Client: The site on this bacterial DUF3224 domain-containing protein has a lysine set among hydrophobic side chains, and I have a nanobody to consider against it.

The target is: MEVRGEFEISMKPAEPGDETFGDLILDKKYHGALTAVSRGRMLAFRTETEGSAGYTAMEQVSGTLDGRKGSFVLLHHGLMKAGTPVEWGVTVVPDSGTEELAGLSGEMQIFPVDGRHEYVLRYTIEP

The starting nanobody is: QVQLVESGGGLVQPGGSLRLSCAASRSLLEFLRVGWYRQAPGKERESVASHYFWGKPDYADSVKGRFTISRDNAKNTVYLQMNSLKPEDTAVYYCTTRDTESLERSWGQGTQVTVSS

Predicted complex (target, then binder):
Amino acid sequence: MEVRGEFEISMKPAEPGDETFGDLILDKKYHGALTAVSRGRMLAFRTETEGSAGYTAMEQVSGTLDGRKGSFVLLHHGLMKAGTPVEWGVTVVPDSGTEELAGLSGEMQIFPVDGRHEYVLRYTIEP
Amino acid sequence: QVQLVESGGGLVQPGGSLRLSCAASRSLLEFLRVGWYRQAPGKERESVASHYFWGKPDYADSVKGRFTISRDNAKNTVYLQMNSLKPEDTAVYYCTTRDTESLERSWGQGTQVTVSS
Repeated sequence: MEVRGEFEISMKPAEPGDETFGDLILDKKYHGALTAVSRGRMLAFRTETEGSAGYTAMEQVSGTLDGRKGSFVLLHHGLMKAGTPVEWGVTVVPDSGTEELAGLSGEMQIFPVDGRHEYVLRYTIEP
Repeated sequence: QVQLVESGGGLVQPGGSLRLSCAASRSLLEFLRVGWYRQAPGKERESVASHYFWGKPDYADSVKGRFTISRDNAKNTVYLQMNSLKPEDTAVYYCTTRDTESLERSWGQGTQVTVSS
């Protein structure tokens, strides 16, 4: 299955005090085939080389996917080298699906569209 | 794309000051990093200043102590305060952002800064 939609995101520091790592709270509202809200936490690190950084995040999503109600967790990661992304991905954490989303697996791609975030979710649900 | 609109460039004498502004069409809270690059005629574009969502700003060695990047999240605006300007600072200055989720980089159209003796 492949579905599309958009989401809105806001980001804020969890609490200041450690400048070594970014510790950020993420909130999203998904629209489209995935109609849901989410909260996540990102841990990030930048190096002394400008534009080189890494991050990981966990994001719990709750709502409906193609009419199926439930929740699941997305794992995010990304690496940048001197301003260029070199690795990144968004994956459903195995066995994180609940209710009608039990057995969900998949991957998400995110692109900008006219200053908004579009997603494409490719997923399967095992019986 | 995010629209980024720079302003505040112009002609200034050596030793003078300018403040550049960059208005973003979206919340700055969506960006992992904001920054300023510049490009002089016949030269490659170079980073001047950048600021990740956390930590201290970074500066090119040639501008440390003279330039200051800052942001106003309520106005969705990034600033570059340029003091003690030198002829070597003459360039087109570009605002740039990096989206947190898509990792897309966006650029402004640029604003000309000319430091003439």

Consultant: That lysine is target K28, which forms a salt bridge with binder E101. All structures here are predictions, and every outcome is computed from them rather than measured. Numbering runs sequentially along each chain, without an antibody scheme.

Client: What about T100R+S102I? In the binder's CDR3, T100 rests on target M11 and M42, and S102 on target P112.

Consultant: The pair is predicted to be deleterious, so the starting nanobody remains the working design. No reliable pose emerges. A long, charged arginine may fit poorly against the methionines, though either change could be responsible.

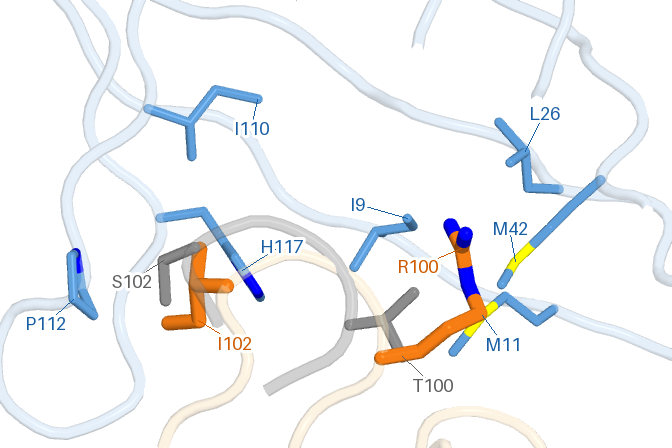
T100R+S102I near target M11, M42 and P112, with old side chains gray, new ones orange and target residues blue. Only one of the repeated predictions is pictured each time, with dashes for its possible hydrogen bonds; the text goes by what most predictions agree on, which may be fewer bonds.

Client: And E30V+L103Y? E30 in CDR1 only grazes target I9 and H117, while L103 in CDR3 lies against target Y55, P85 and W88.

Consultant: This is predicted to destabilize the complex and is set aside. The binder cannot be placed with confidence. Tyrosine might be too bulky or polar for that patch, but its effect cannot be separated from the valine's.

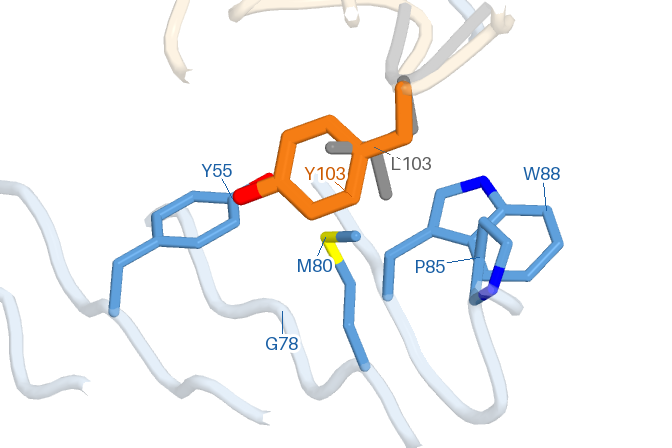
L103Y laid onto the earlier design's pose, with target Y55, M80, P85 and W88.

Client: What does S50Y do? This CDR2 serine hardly reaches target E50.

Consultant: It is predicted to be neutral, and the serine stays. The tyrosine lies against target E50, which also gains a hydrogen bond from binder Y37. Extra contact with this loop glutamate apparently adds little.

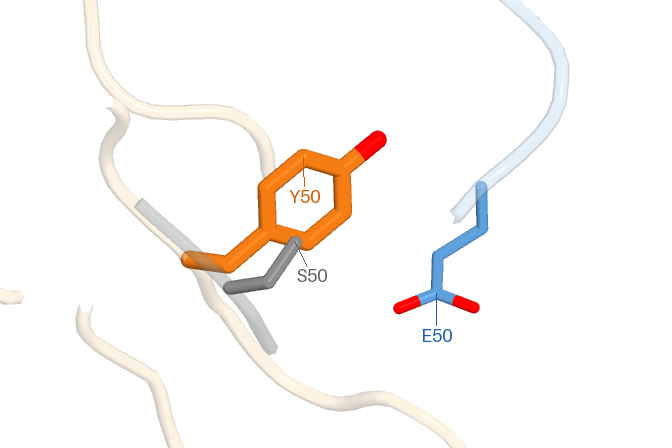
Binder S50Y beside target E50.

Client: How about R98L+L103M in CDR3? R98 contacts target M80 and hydrogen-bonds to the backbone of target G83, and L103 sits on target Y55, P85 and W88.

Consultant: Together they are predicted to stabilize the complex, and this becomes the working design. L98 keeps target M80 without the hydrogen bond, while M103 meets target Y55, M80 and P85. In CDR1, L29 gains a backbone hydrogen bond with target M11, and E30 settles against target I9. Nonpolar leucine and flexible methionine plausibly suit the hydrophobic surface around M80, though neither can be credited alone.

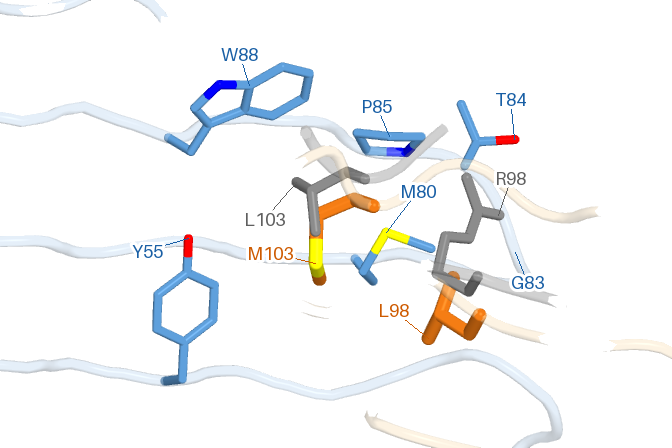
R98L+L103M with target Y55, M80, G83, P85 and W88.

Client: From there, what of E30S+E101Q? Binder E30 touches target I9. Binder E101 pairs with target K28 and lies among target F7, I9, I110 and H117.

Consultant: The predicted effect is neutral, so neither change is kept. S30 merely brushes target I9 and M11. Q101 retains the surrounding packing and hydrogen-bonds to K28, and binder M103 picks up target W88. In this setting, a similarly shaped polar side chain seems able to replace the charge.

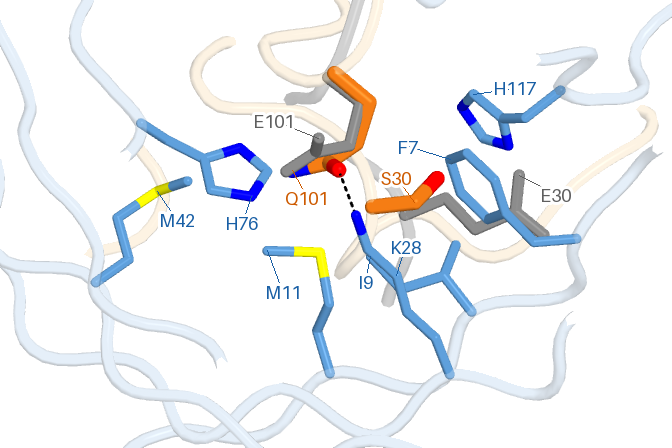
E30S+E101Q with target F7, I9, M11, K28 and H117.

Client: And S50N+F53A in CDR2? S50 skims target E50, while F53 lies across target M11, K12, P13 and L24.

Consultant: This design is predicted to be strongly deleterious and is dropped. It has no dependable pose. Alanine cannot fill the space of a phenyl ring, so lost packing is a likely cause, although the asparagine may contribute.

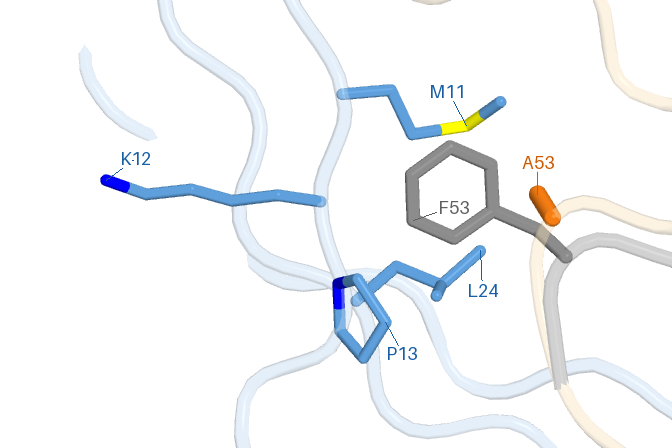
F53A with target M11, K12, P13 and L24.

Client: What about R33L? This CDR1 arginine forms a salt bridge with target E50.

Consultant: The change is predicted to be beneficial and joins the working design. L33 rests against E50, binder L98 reaches target G83, and binder M103 trades target Y55 for W88. Since this is a lone change, that salt bridge looks dispensable. Such pairs often barely repay the cost of shedding water, and a smaller residue may let CDR3 settle differently.

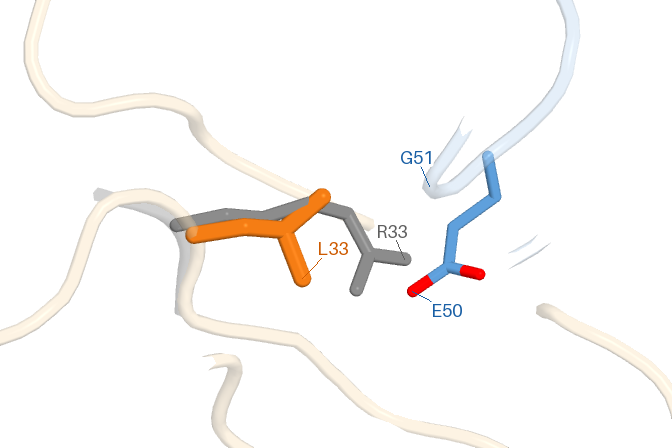
R33L with target E50 and G51.

Client: How does L32I+R105Y fare? L32 in CDR1 lightly touches target M11 and M80, and R105 in CDR3 now has a salt bridge to target E50.

Consultant: It is predicted to destabilize the complex, so the working design stands. I32 meets target L24, while Y105 hydrogen-bonds to target E50 and contacts G51 and G83. Binder T100 and M103 gain target Y55. However, binder L33 loses target E50, binder F53 loses target K12, and binder Y52 loses its hydrogen bond to target G51. The losses may outweigh the gains, but the contacts give no clear explanation.

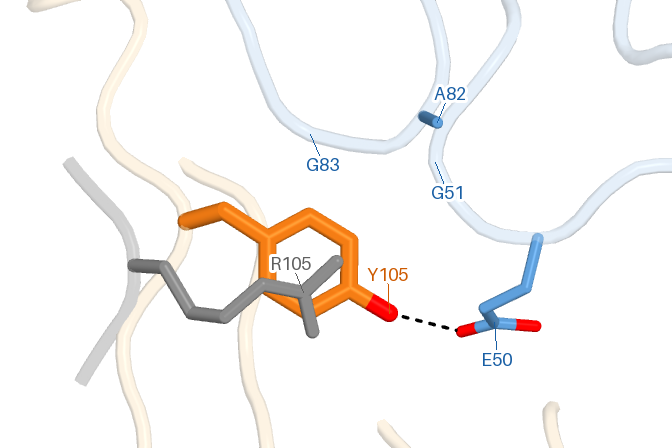
R105Y with target E50, G51, A82 and G83.

Client: And L32R+S50D? Binder L32 has only glancing contact with target M11 and M80, as binder S50 does with target E50.

Consultant: The prediction is strongly deleterious, and both are discarded. With no trustworthy pose, I can only infer why: arginine would bring charge toward the methionines, and aspartate could repel E50.

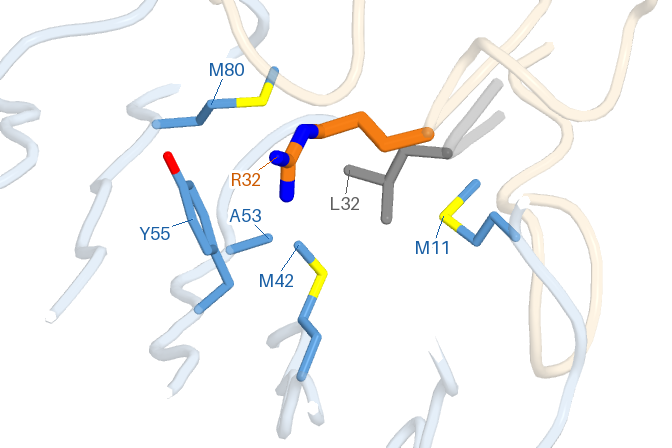
L32R with target M11, M42, Y55 and M80.

Client: What happens with Y52F+L98I? Y52 in CDR2 leans on target R46 and hydrogen-bonds to the backbone of target G51. Binder L98 touches target M80 and G83.

Consultant: This pair is predicted to be beneficial and is carried forward. F52 fits against target R46, G51 and A53, and I98 against target M80 and P85. Binder L32 now engages target Y55 and M80, and binder R26 hydrogen-bonds to target H117. Binder L29 gives up its backbone bond to target M11, and binder L33 and Y37 let go of target E50. Better hydrophobic packing may more than cover the lost hydrogen bonds, though each change's share is unknown.

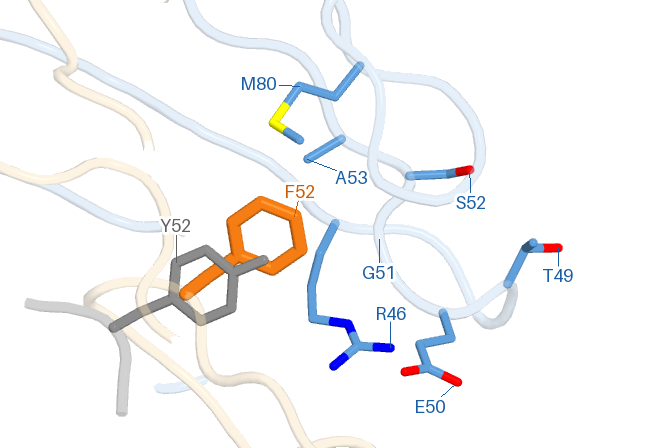
Y52F with target R46, E50, G51 and A53.

Client: What about G55P+R105L? G55 in CDR2 just brushes target E19, and binder R105 now hydrogen-bonds to the backbone of target G83.

Consultant: They are predicted to destabilize the complex greatly and are not adopted. The binder's placement is uncertain. Proline may forbid a turn that glycine allows, and leucine's side chain cannot make the hydrogen bond. Either could matter.

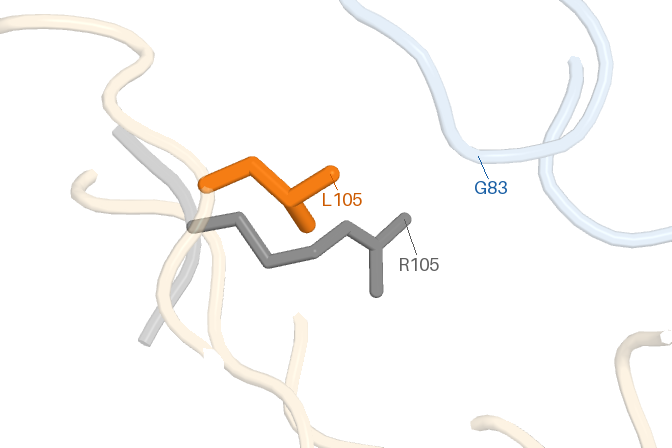
R105L beside target G83.

Client: And E101L+M103F? Binder E101 bridges to target K28 amid F7, I9, M11, I110 and H117. Binder M103 contacts target Y55, G78, P85 and W88.

Consultant: A large deleterious effect is predicted, leaving the working design as it is. L101 keeps target F7, I9 and I110 but loses K28, M11 and H117. F103 gains target L79 and M80 while leaving W88. Binder L32 also loses target Y55, and binder F53 loses target G22 and M42. Leaving the lysine without a polar partner may be costly, and the rigid ring may displace neighboring loops.

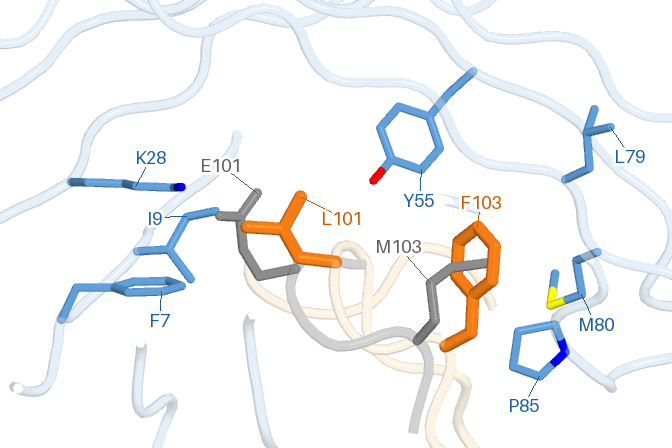
E101L+M103F with target F7, I9, K28, Y55, M80 and P85.

Client: How about W54S+E101W? W54 in CDR2 covers target F21, G22, A44, F45 and R46, and binder E101 occupies the same niche beside target K28.

Consultant: This is predicted to be highly destabilizing and is left behind. No convincing pose results. Serine would remove a broad aromatic contact, while tryptophan could crowd the space around K28, and the two effects cannot be told apart.

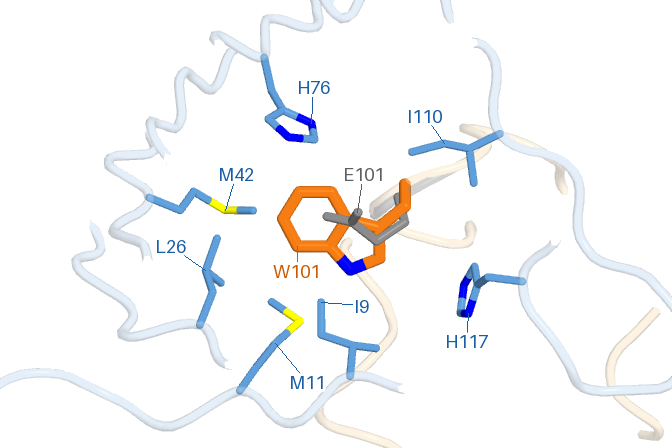
E101W with target I9, M11, I110 and H117.

Client: What of L29S+E101Q? L29 in CDR1 rests on target M11, and binder E101 has its salt bridge to target K28.

Consultant: The combination is predicted to be strongly deleterious, so it is not kept. S29 still touches M11, and Q101 hydrogen-bonds to K28. Elsewhere, binder F53 loses target G22, binder W54 loses target F21, and binder T100 loses its backbone hydrogen bond to target Y55. E101Q belongs to a neutral pair earlier, which casts suspicion on L29S, but the working design differs now and the charge may matter more.

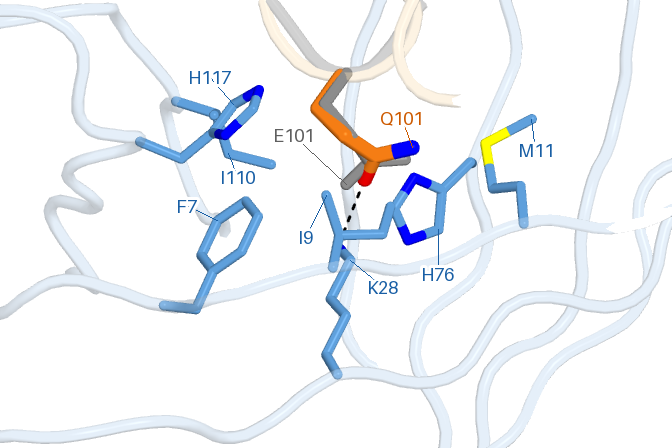
E101Q with target F7, I9, K28, I110 and H117.

Client: And L33I+I98L? Binder L33 grazes target M80, while binder I98 sits against target M80 and P85.

Consultant: These are predicted to destabilize the complex sharply, and the working design is unchanged. Both new residues touch M80, but position 98 loses P85. Binder L32 loses target Y55, and the backbone hydrogen bonds from binder T100 to target Y55 and binder S102 to target W88 disappear. Leucine at 98 appears in earlier beneficial designs, so the preferred branching probably depends on the neighbors, or I33 may be the problem.

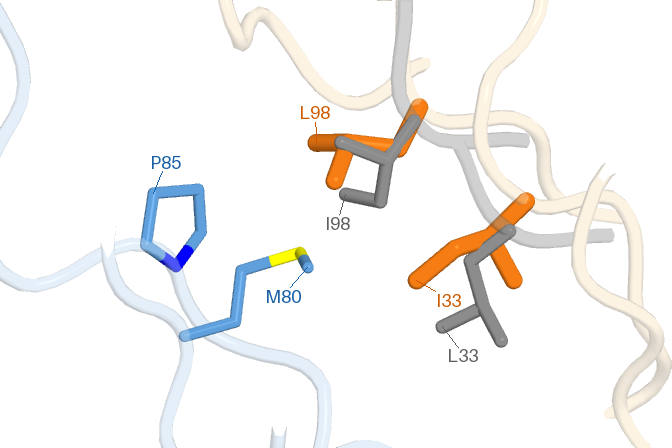
L33I+I98L with target M80 and P85.

Client: Which design comes out best overall?

Consultant: The one carrying R33L+Y52F+R98I+L103M. It is predicted to form a far more stable complex than the start, with moderate confidence in the modelled interface.

Its sequence is: QVQLVESGGGLVQPGGSLRLSCAASRSLLEFLLVGWYRQAPGKERESVASHFFWGKPDYADSVKGRFTISRDNAKNTVYLQMNSLKPEDTAVYYCTTIDTESMERSWGQGTQVTVSS

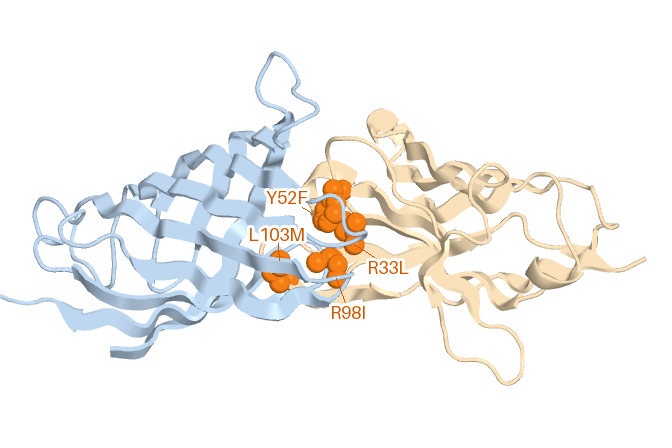
The whole final complex, with the target pale blue, the binder pale orange and side chains that differ from the start as orange spheres.

Client: So what does this target want from a binder?

Consultant: The predictions favor closely fitted hydrophobic packing with a few polar anchors. In CDR2, that means aromatics: F52 against target R46 and A53, F53 against L24 and M42, and W54 across F21 and F45. Binder D58 also pairs with target R46, though no design tests it. In CDR3, they favor I98 and flexible M103 on the target patch of Y55, M80, P85 and W88, compact residues at 100 and 102, and a polar partner for target K28 at 101, most reliably glutamate. In CDR1, they favor leucines at 29, 32 and 33.

Mostly on the evidence of paired changes, they disfavor shrinking binder F53 or W54, aromatics at 103, hydrophobic residues at 101, arginine beside the target's methionines, and replacing binder G55 or R105. Extra polar contacts with target E50 show no predicted benefit.